# Side-chain substitutions in a minibinder against a Hamadaea EF-hand protein

The target is an EF-hand domain-containing protein from Hamadaea.

Target sequence: MLTTEGRRLLTAKLDRRFDLLDVDGDGHLGARELDDLAMGIAAGFDVPLDAPTAVALRQAYARIWSELSQLDADGDGLISRGQYVDAWLREAEQPGLLADLVRTCAEAVAAVAGAEGDFYEPAFVRLQALSGAHPDQGAAAFARLDTDHDGMVSVAQFADAYVDFFTSENPTAPGNALFGRIEPW

Starting binder sequence: SKSNFDQEELKEILEMLQRQLKMFQRLYSEAVEDGSPEYYIEVVREQIIKTKQAYIDYSEELEEVKKENGQ

This is the structural model for those sequences.
Amino acid sequence: MLTTEGRRLLTAKLDRRFDLLDVDGDGHLGARELDDLAMGIAAGFDVPLDAPTAVALRQAYARIWSELSQLDADGDGLISRGQYVDAWLREAEQPGLLADLVRTCAEAVAAVAGAEGDFYEPAFVRLQALSGAHPDQGAAAFARLDTDHDGMVSVAQFADAYVDFFTSENPTAPGNALFGRIEPW
Amino acid sequence: SKSNFDQEELKEILEMLQRQLKMFQRLYSEAVEDGSPEYYIEVVREQIIKTKQAYIDYSEELEEVKKENGQ
């Protein structure tokens, strides 16, 4: 069960994520926005879009869209901000398939980024820019994930942070700044 | 090298790369205006270069596929 403050934090994070995905600012998401992000990440790391790691990343985002689009009552291939936020809030209350798909997606991102078990700060900053987020907070987020201060974050730590962004009520979770600053309510 | 994409897939990829380029150009302009750290501006500049190169590469593949289709 989500607390009142936890729900407010999660809503703020999810609104931020939606804003970054809704490049046109029309208040809706379709499959294109998620596939654009997948292809953009692969291209940004110089991975050919038909290479196995790029295909896996595009498939990971397509599976997330398949789950989100089940809320498309009109069948028009679009979901609203409210539908997006509500889907993730329900997931955070009772974690299941969406949380598992996000973890798989984070692992696919790491594979595209060339992480053979560890992330370095430059790759993390590049990933934030590819997501359209300002990375001023990326170095701080990376530093918080890098608990032994060796300049590396494991793929498992990255995937945990990714899942925590969508599901954690903890106001100090390292993953909260994954996609930029969250304005307090 | 030659990909496995057909003509319509290549067109979609090129459109995606154009949207990405616009996003990075906007981020670059905003970063310079806001006085963002130089390391961030440098990352965005690198992404602009990479996106332009990918566009060139996939444009060349599209032209090859068009020739194979008799266009």
């Amino acid at each position: 069960m989500l607390t009142t403050e936890g729900r407010r934090l999660l809503t703020a994070k999810l609104d931020r994520r939606f804003d970054l995905l809704d490049v046109d600012g029309d208040g809706h998401l379709g499959a294109r926005e998620l596939d654009d992000l997948a292809m953009g990440i692969a291209a940004g790391f110089d991975v050919p879009l038909d290479a196995p790691t790029a295909v896996a990343l595009r498939q990971a985002y397509a599976r997330i869209w398949s789950e989100l689009s089940q809320l498309d009552a009109d069948g028009d291939g679009l979901i609203s901000r409210g539908q997006y936020v509500d889907a993730w809030l329900r997931e955070a209350e009772q974690p299941g398939l969406l949380a598992d798909l996000v973890r798989t997606c984070a692992e696919a991102v790491a594979a595209v980024a060339g992480a053979e078990g560890d992330f370095y700060e430059p790759a993390f900053v590049r990933l934030q820019a590819l997501s359209g987020a300002h990375p001023d907070q990326g170095a701080a987020a990376f530093a918080r994930l890098d608990t032994d201060h060796d300049g590396m974050v494991s793929v498992a730590q990255f995937a945990d942070a990714y899942v925590d962004f969508f599901t954690s009520e903890n106001p100090t979770a390292p993953g909260n700044a994954l996609f930029g600053r969250i304005e307090p309510w | 090298s030659k990909s496995n994409f057909d003509q319509e897939e290549l067109k979609e990829i090129l459109e995606m790369l154009q949207r990405q380029l616009k996003m990075f150009q906007r981020l670059y302009s905003e970063a310079v205006e806001d006085g963002s750290p130089e390391y961030y501006i440098e990352v965005v500049r690198e992404q602009i270069i990479k996106t332009k190169q990918a566009y060139i590469d996939y444009s060349e593949e599209l032209e090859e596929v068009k020739k194979e289709n008799g266009q």

All structures and effects described here come from computational prediction, and none has been confirmed by experiment.

1. The first candidate makes Q20L and K50E in the starting binder, which serves as the initial reference. Gln20, in helix 1, grazes the target's Asp36 and Gly40, while Lys50, in helix 2, forms a salt bridge with the target's Asp46 and lies near its like-charged Arg126. All told, the variant is predicted to bind more weakly. Leu20 packs on the target's Gly40, and Glu50 pairs with Arg126 instead of Asp46, which may be the poorer exchange.

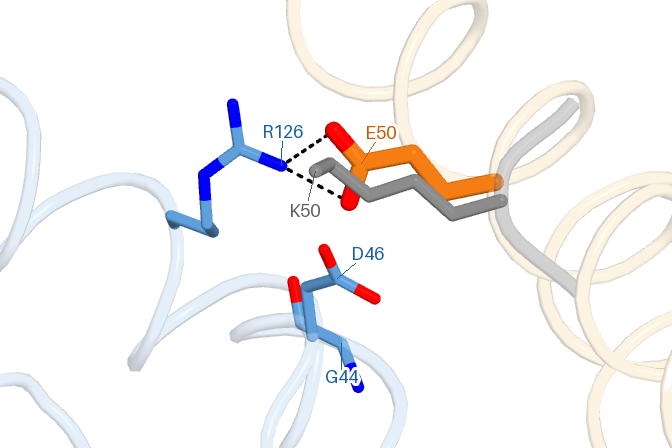
K50E beside target Gly44, Asp46 and Arg126, with the old side chain in gray, the new one in orange and target residues in blue. In every panel, a dashed line is a polar contact in that particular model; a bond that most other predictions lack is treated as absent in the text.

2. L17N replaces a helix 1 leucine that brushes the target's Ala43, and K50R replaces the lysine paired with the target's Asp46. We would expect binding to be weaker than the reference's. Asn17 makes no lasting contact. Arg50 hydrogen-bonds to the backbone of the target's Gly44 but loses the salt bridge and remains near Arg126, suggesting that positive charge alone is insufficient here.

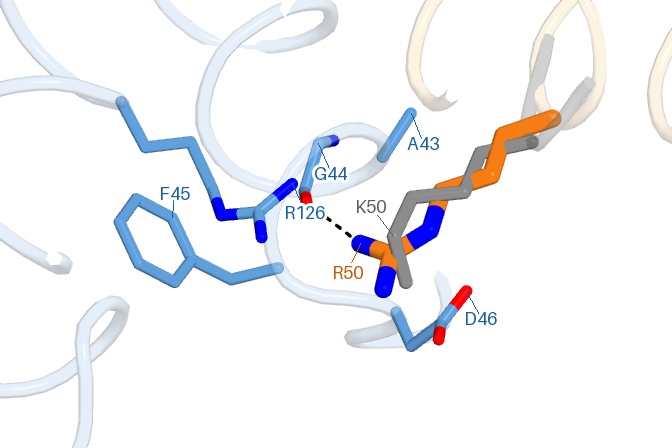
K50R with target Ala43, Gly44, Phe45, Asp46 and Arg126.

3. F5R alters a loop residue resting on the target's Leu49 and Asp50, and M16R a helix 1 residue resting on its Asp36 and Met39. The predicted effect is to reduce binding. Arg16 gains a salt bridge with Asp36, but Arg5 disengages, the binder shifts, and its Ile13 and Tyr58 each lose an interaction with Leu49. The new ion pair probably cannot repay the loss of packing around that leucine.

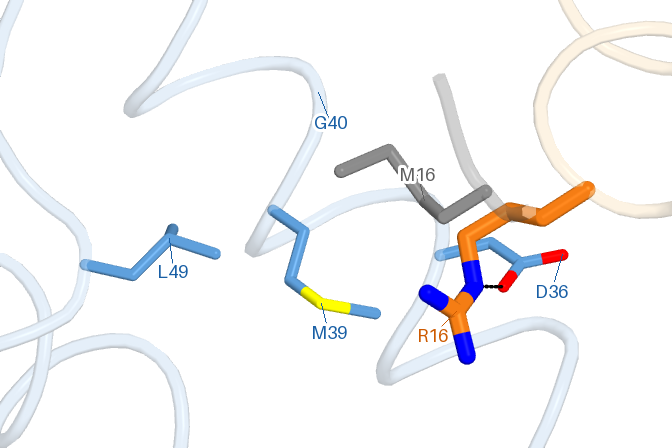
M16R with target Asp36, Met39, Gly40 and Leu49.

4. F24Q and V43N introduce amides where the binder's Phe24 (helix 1) meets the target's Leu130 and its Val43 (helix 2) meets the target's Arg126. Predicted affinity is diminished. Gln24 only skims Leu130, and Asn43 only skims the target's Val125. Polar groups plausibly suit these positions poorly because they give up water without finding hydrogen-bond partners.

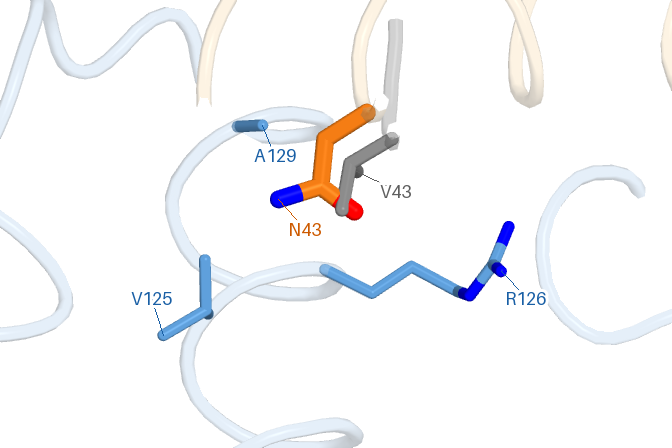
V43N with target Val125, Arg126 and Ala129.

5. This candidate combines M16F, at the methionine lying against the target's Asp36 and Met39, with E33R, at a helix 1 position without steady target contact. The modelled complex is much tighter, and both substitutions enter the reference. Phe16 keeps both partners and also covers the target's Gly40, whereas Arg33 remains uninvolved. A flat ring fits well over the helix surface that a glycine leaves open, so Phe16 is the likelier cause, although the two changes are not tested separately.

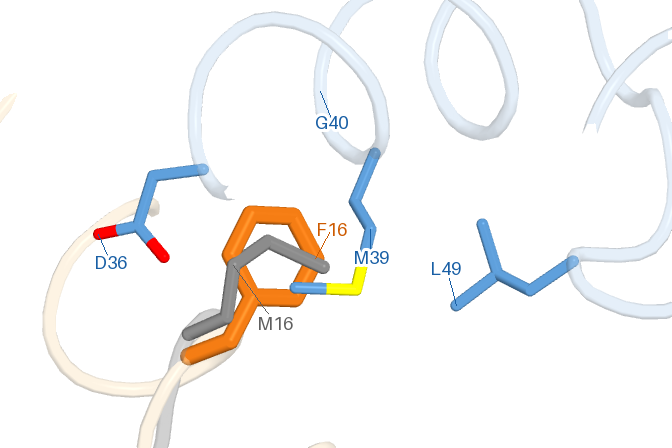
M16F with target Asp36, Met39, Gly40 and Leu49.

6. L17Y changes a residue that now has no steady contact, and Y40S removes a helix 2 ring lying on the target's Ala129 and Pro135. The pair is predicted to strengthen binding and is carried forward. Tyr17 packs on the target's Ala43, and Ser40 still touches Pro135. The binder's Asp34 and Ser36 gain hydrogen bonds to the target's His134 and Asp136, respectively. Added packing at position 17, a closer fit around position 40, or both could be responsible.

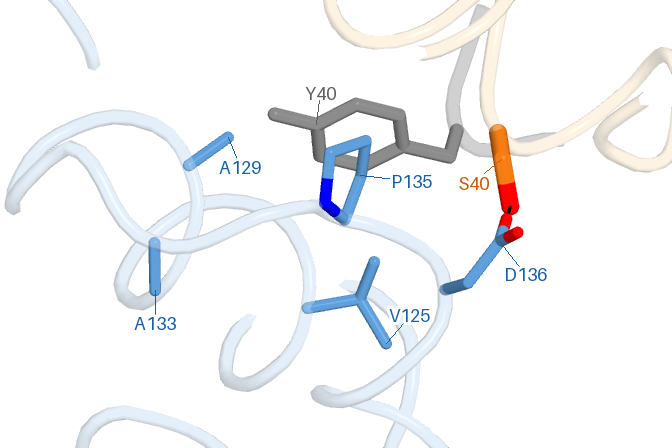
Y40S with target Val125, Ala129, Ala133, Pro135 and Asp136.

7. F16W enlarges the ring over the target's Asp36, Met39 and Gly40, and V44L enlarges a helix 2 valine touching its Pro135. Overall, the variant is predicted to bind far more weakly. No reliable binding arrangement emerges, so new contacts cannot be assigned. Crowding at either site is a possible explanation.

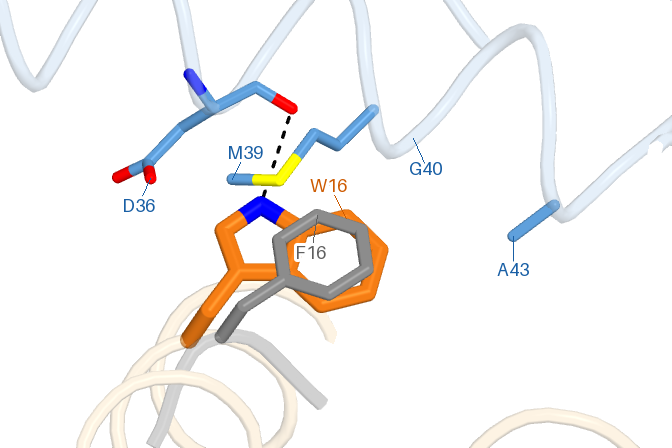
F16W with target Asp36, Met39, Gly40 and Ala43.

8. E30Y replaces a helix 1 glutamate at the fringe of the target's His134, and V44M replaces the valine on its Pro135. We would expect much weaker binding than the reference's. Tyr30 finds no stable partner, and Met44 still meets Pro135, so the contacts do not explain the drop. Both candidates with a longer residue at binder position 44 fare badly, which hints at limited room.

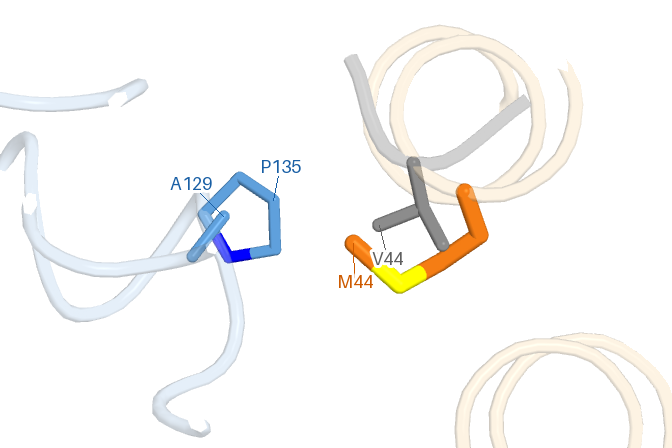
V44M with target Ala129 and Pro135.

9. F24H alters the ring on the target's Leu130. K50Y removes the lysine that bridges to the target's Asp46 and now also hydrogen-bonds to its Gly44 backbone. The computed effect is a large reduction in binding. His24 loses hold of the target, and Tyr50 merely grazes Asp46. Surrendering nonpolar packing and a salt bridge together probably accounts for the loss.

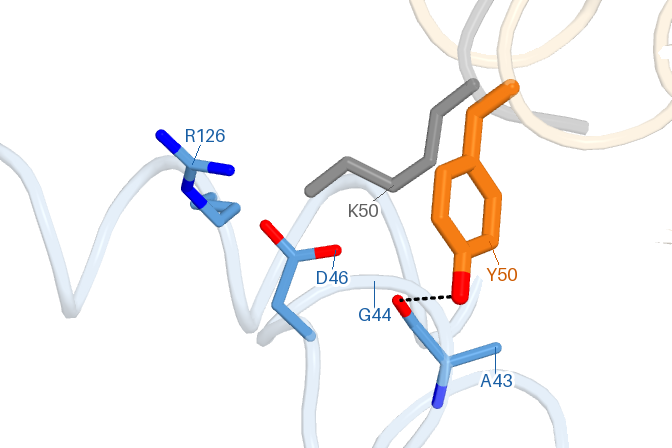
K50Y with target Ala43, Gly44, Asp46 and Arg126.

10. S3A changes a loop serine in marginal contact with the target's Asp50, and F16Q replaces the ring covering its Asp36, Met39 and Gly40. Predicted affinity falls below the reference's. Ala3 makes no steady contact. Gln16 hydrogen-bonds to the target's Asp35 and Asp36 and retains Met39, but leaves Gly40. These polar bonds appear to be worth less than the ring's packing.

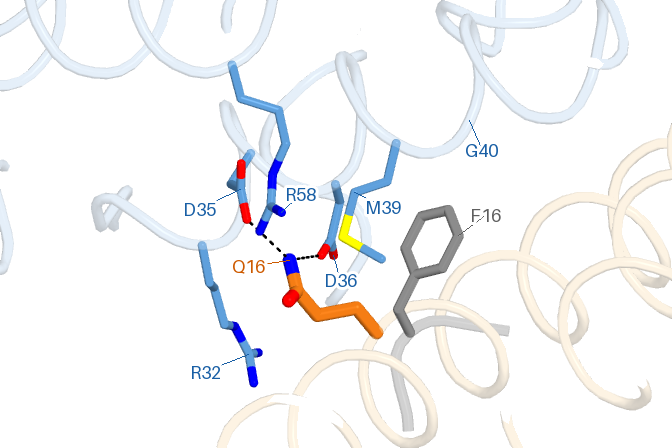
F16Q with target Arg32, Asp35, Asp36, Met39, Gly40 and Arg58.

11. F24I and L27A shrink two helix 1 residues, which rest on the target's Leu130 and Gly132, respectively. With both introduced, the modelled complex is weaker. Ile24 barely reaches Leu130, and Ala27 only brushes the target's Ala133 and Pro135. Thinning both neighbours may leave this patch underpacked.

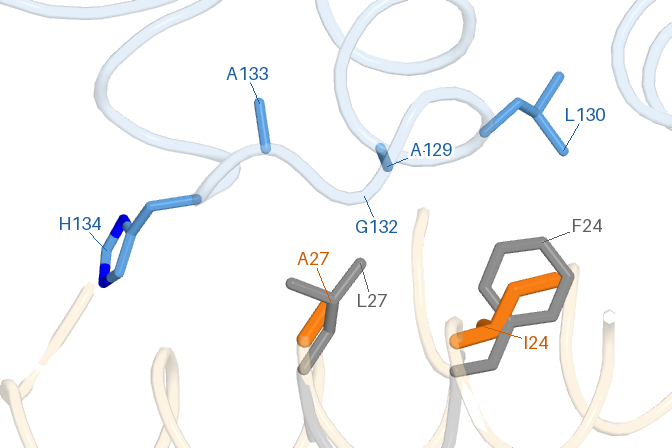
L27A and F24I with target Ala129, Leu130, Gly132, Ala133 and His134.

12. F24L again replaces the ring on the target's Leu130, here alongside A54G, at a helix 2 position without steady contact. The substitutions are predicted to strengthen binding, and both join the reference. Leu24 only grazes the target's Ala129, and Gly54 has no stable partner. The binder's Gln47, however, gains a hydrogen bond to the target's Gly44 backbone and packs on its Arg126. The helices may settle more favorably, but Gln47 makes the same gains in candidate 11, so the contacts leave the improvement largely unexplained.

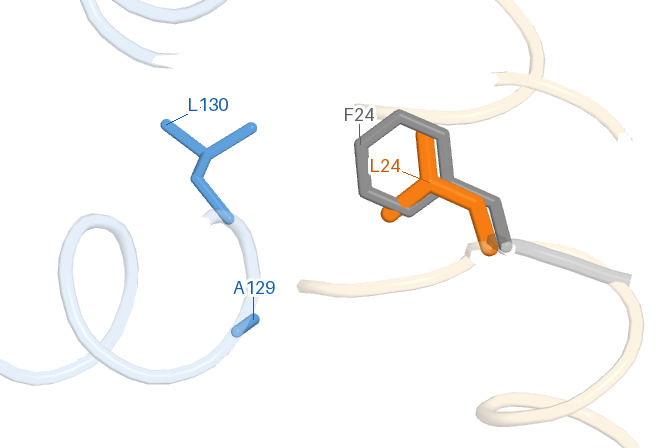
F24L with target Ala129 and Leu130.

13. M23K replaces a helix 1 methionine touching the target's Val23 and Gly132, and S40L the serine on its Pro135. On balance, the variant is predicted to bind about as well as the reference, which is kept. Lys23 trades its packing for a hydrogen bond to the backbone of the target's Leu130, while Leu40 spreads across the target's Val125, Pro135 and Ala139. The effects may cancel, or both may be small.

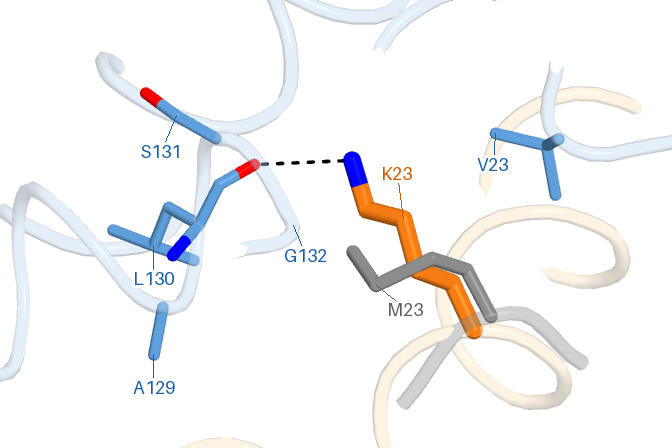
M23K with target Val23, Ala129, Leu130, Ser131 and Gly132.

14. F16L removes the ring over the target's Asp36, Met39 and Gly40, and Q20T shortens a glutamine that skims its Gly40 and Leu130. We would expect binding to be far weaker than the reference's. Leu16 keeps Asp36 and Met39 but loses Gly40, which Thr20 scarcely touches. This suggests that hydrophobicity at binder position 16 is not enough without the right shape, though Thr20 may share the responsibility.

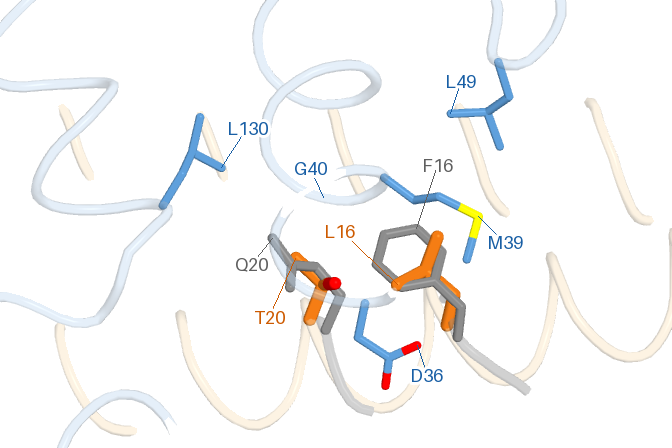
F16L and Q20T with target Asp36, Met39, Gly40, Leu49 and Leu130.

15. I13M in helix 1 and Y58F in helix 2 alter two residues that pack on the target's Leu49. Relative to the reference, the predicted effect is reduced binding. Both new side chains still meet Leu49, so the contacts offer little explanation. Methionine's greater flexibility or the missing tyrosine hydroxyl could contribute.

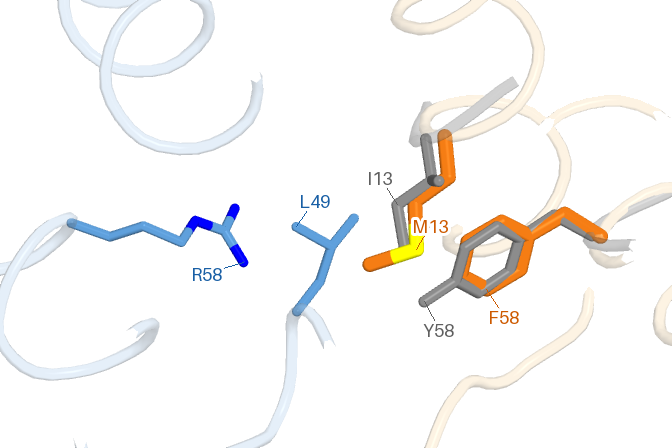
I13M and Y58F with target Leu49 and Arg58.

The best design overall is candidate 12, which carries M16F, L17Y, F24L, E33R, Y40S and A54G. Its interface is confidently modelled, and it is predicted to bind far more strongly than the starting design.

Final binder sequence: SKSNFDQEELKEILEFYQRQLKMLQRLYSEAVRDGSPEYSIEVVREQIIKTKQGYIDYSEELEEVKKENGQ

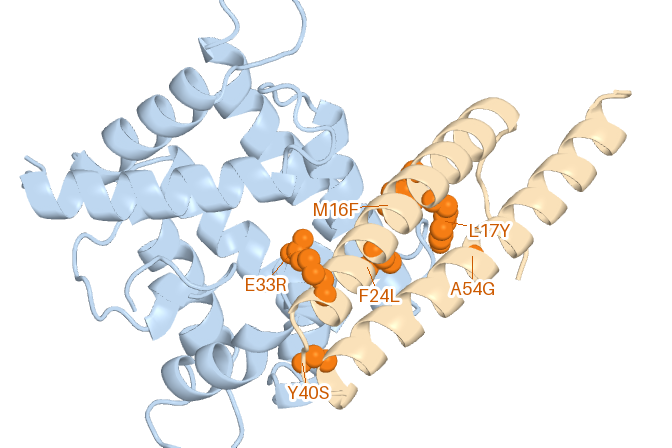
The final complex, with the target in pale blue, the binder in pale orange and side chains that differ from the start as orange spheres.

Because every candidate pairs two substitutions, preferences at single positions remain inferences. Most clearly, the predictions favor phenylalanine at binder position 16, covering the target's Asp36, Met39 and Gly40, with Tyr17 beside it on the target's Ala43. They favor keeping the binder's Phe5, Ile13 and Tyr58 around the target's Leu49. Along the target surface from Val125 to Pro135, they favor leucines at binder positions 24 and 27 and compact valines at 43 and 44, while position 40 accommodates serine or leucine.

Among polar interactions, the favored design pairs the binder's Lys50 and Arg19 with the target's Asp46 and Asp36, respectively. Its Gln47, Asp34 and Ser36 hydrogen-bond, in that order, to the target's Gly44 backbone, His134 and Asp136. The predictions argue against replacing the binder's Phe16 or Lys50, lengthening its Val44, or placing polar side chains at its positions 5, 24 and 43. In these models, a new hydrogen bond or salt bridge seldom makes up for lost nonpolar packing.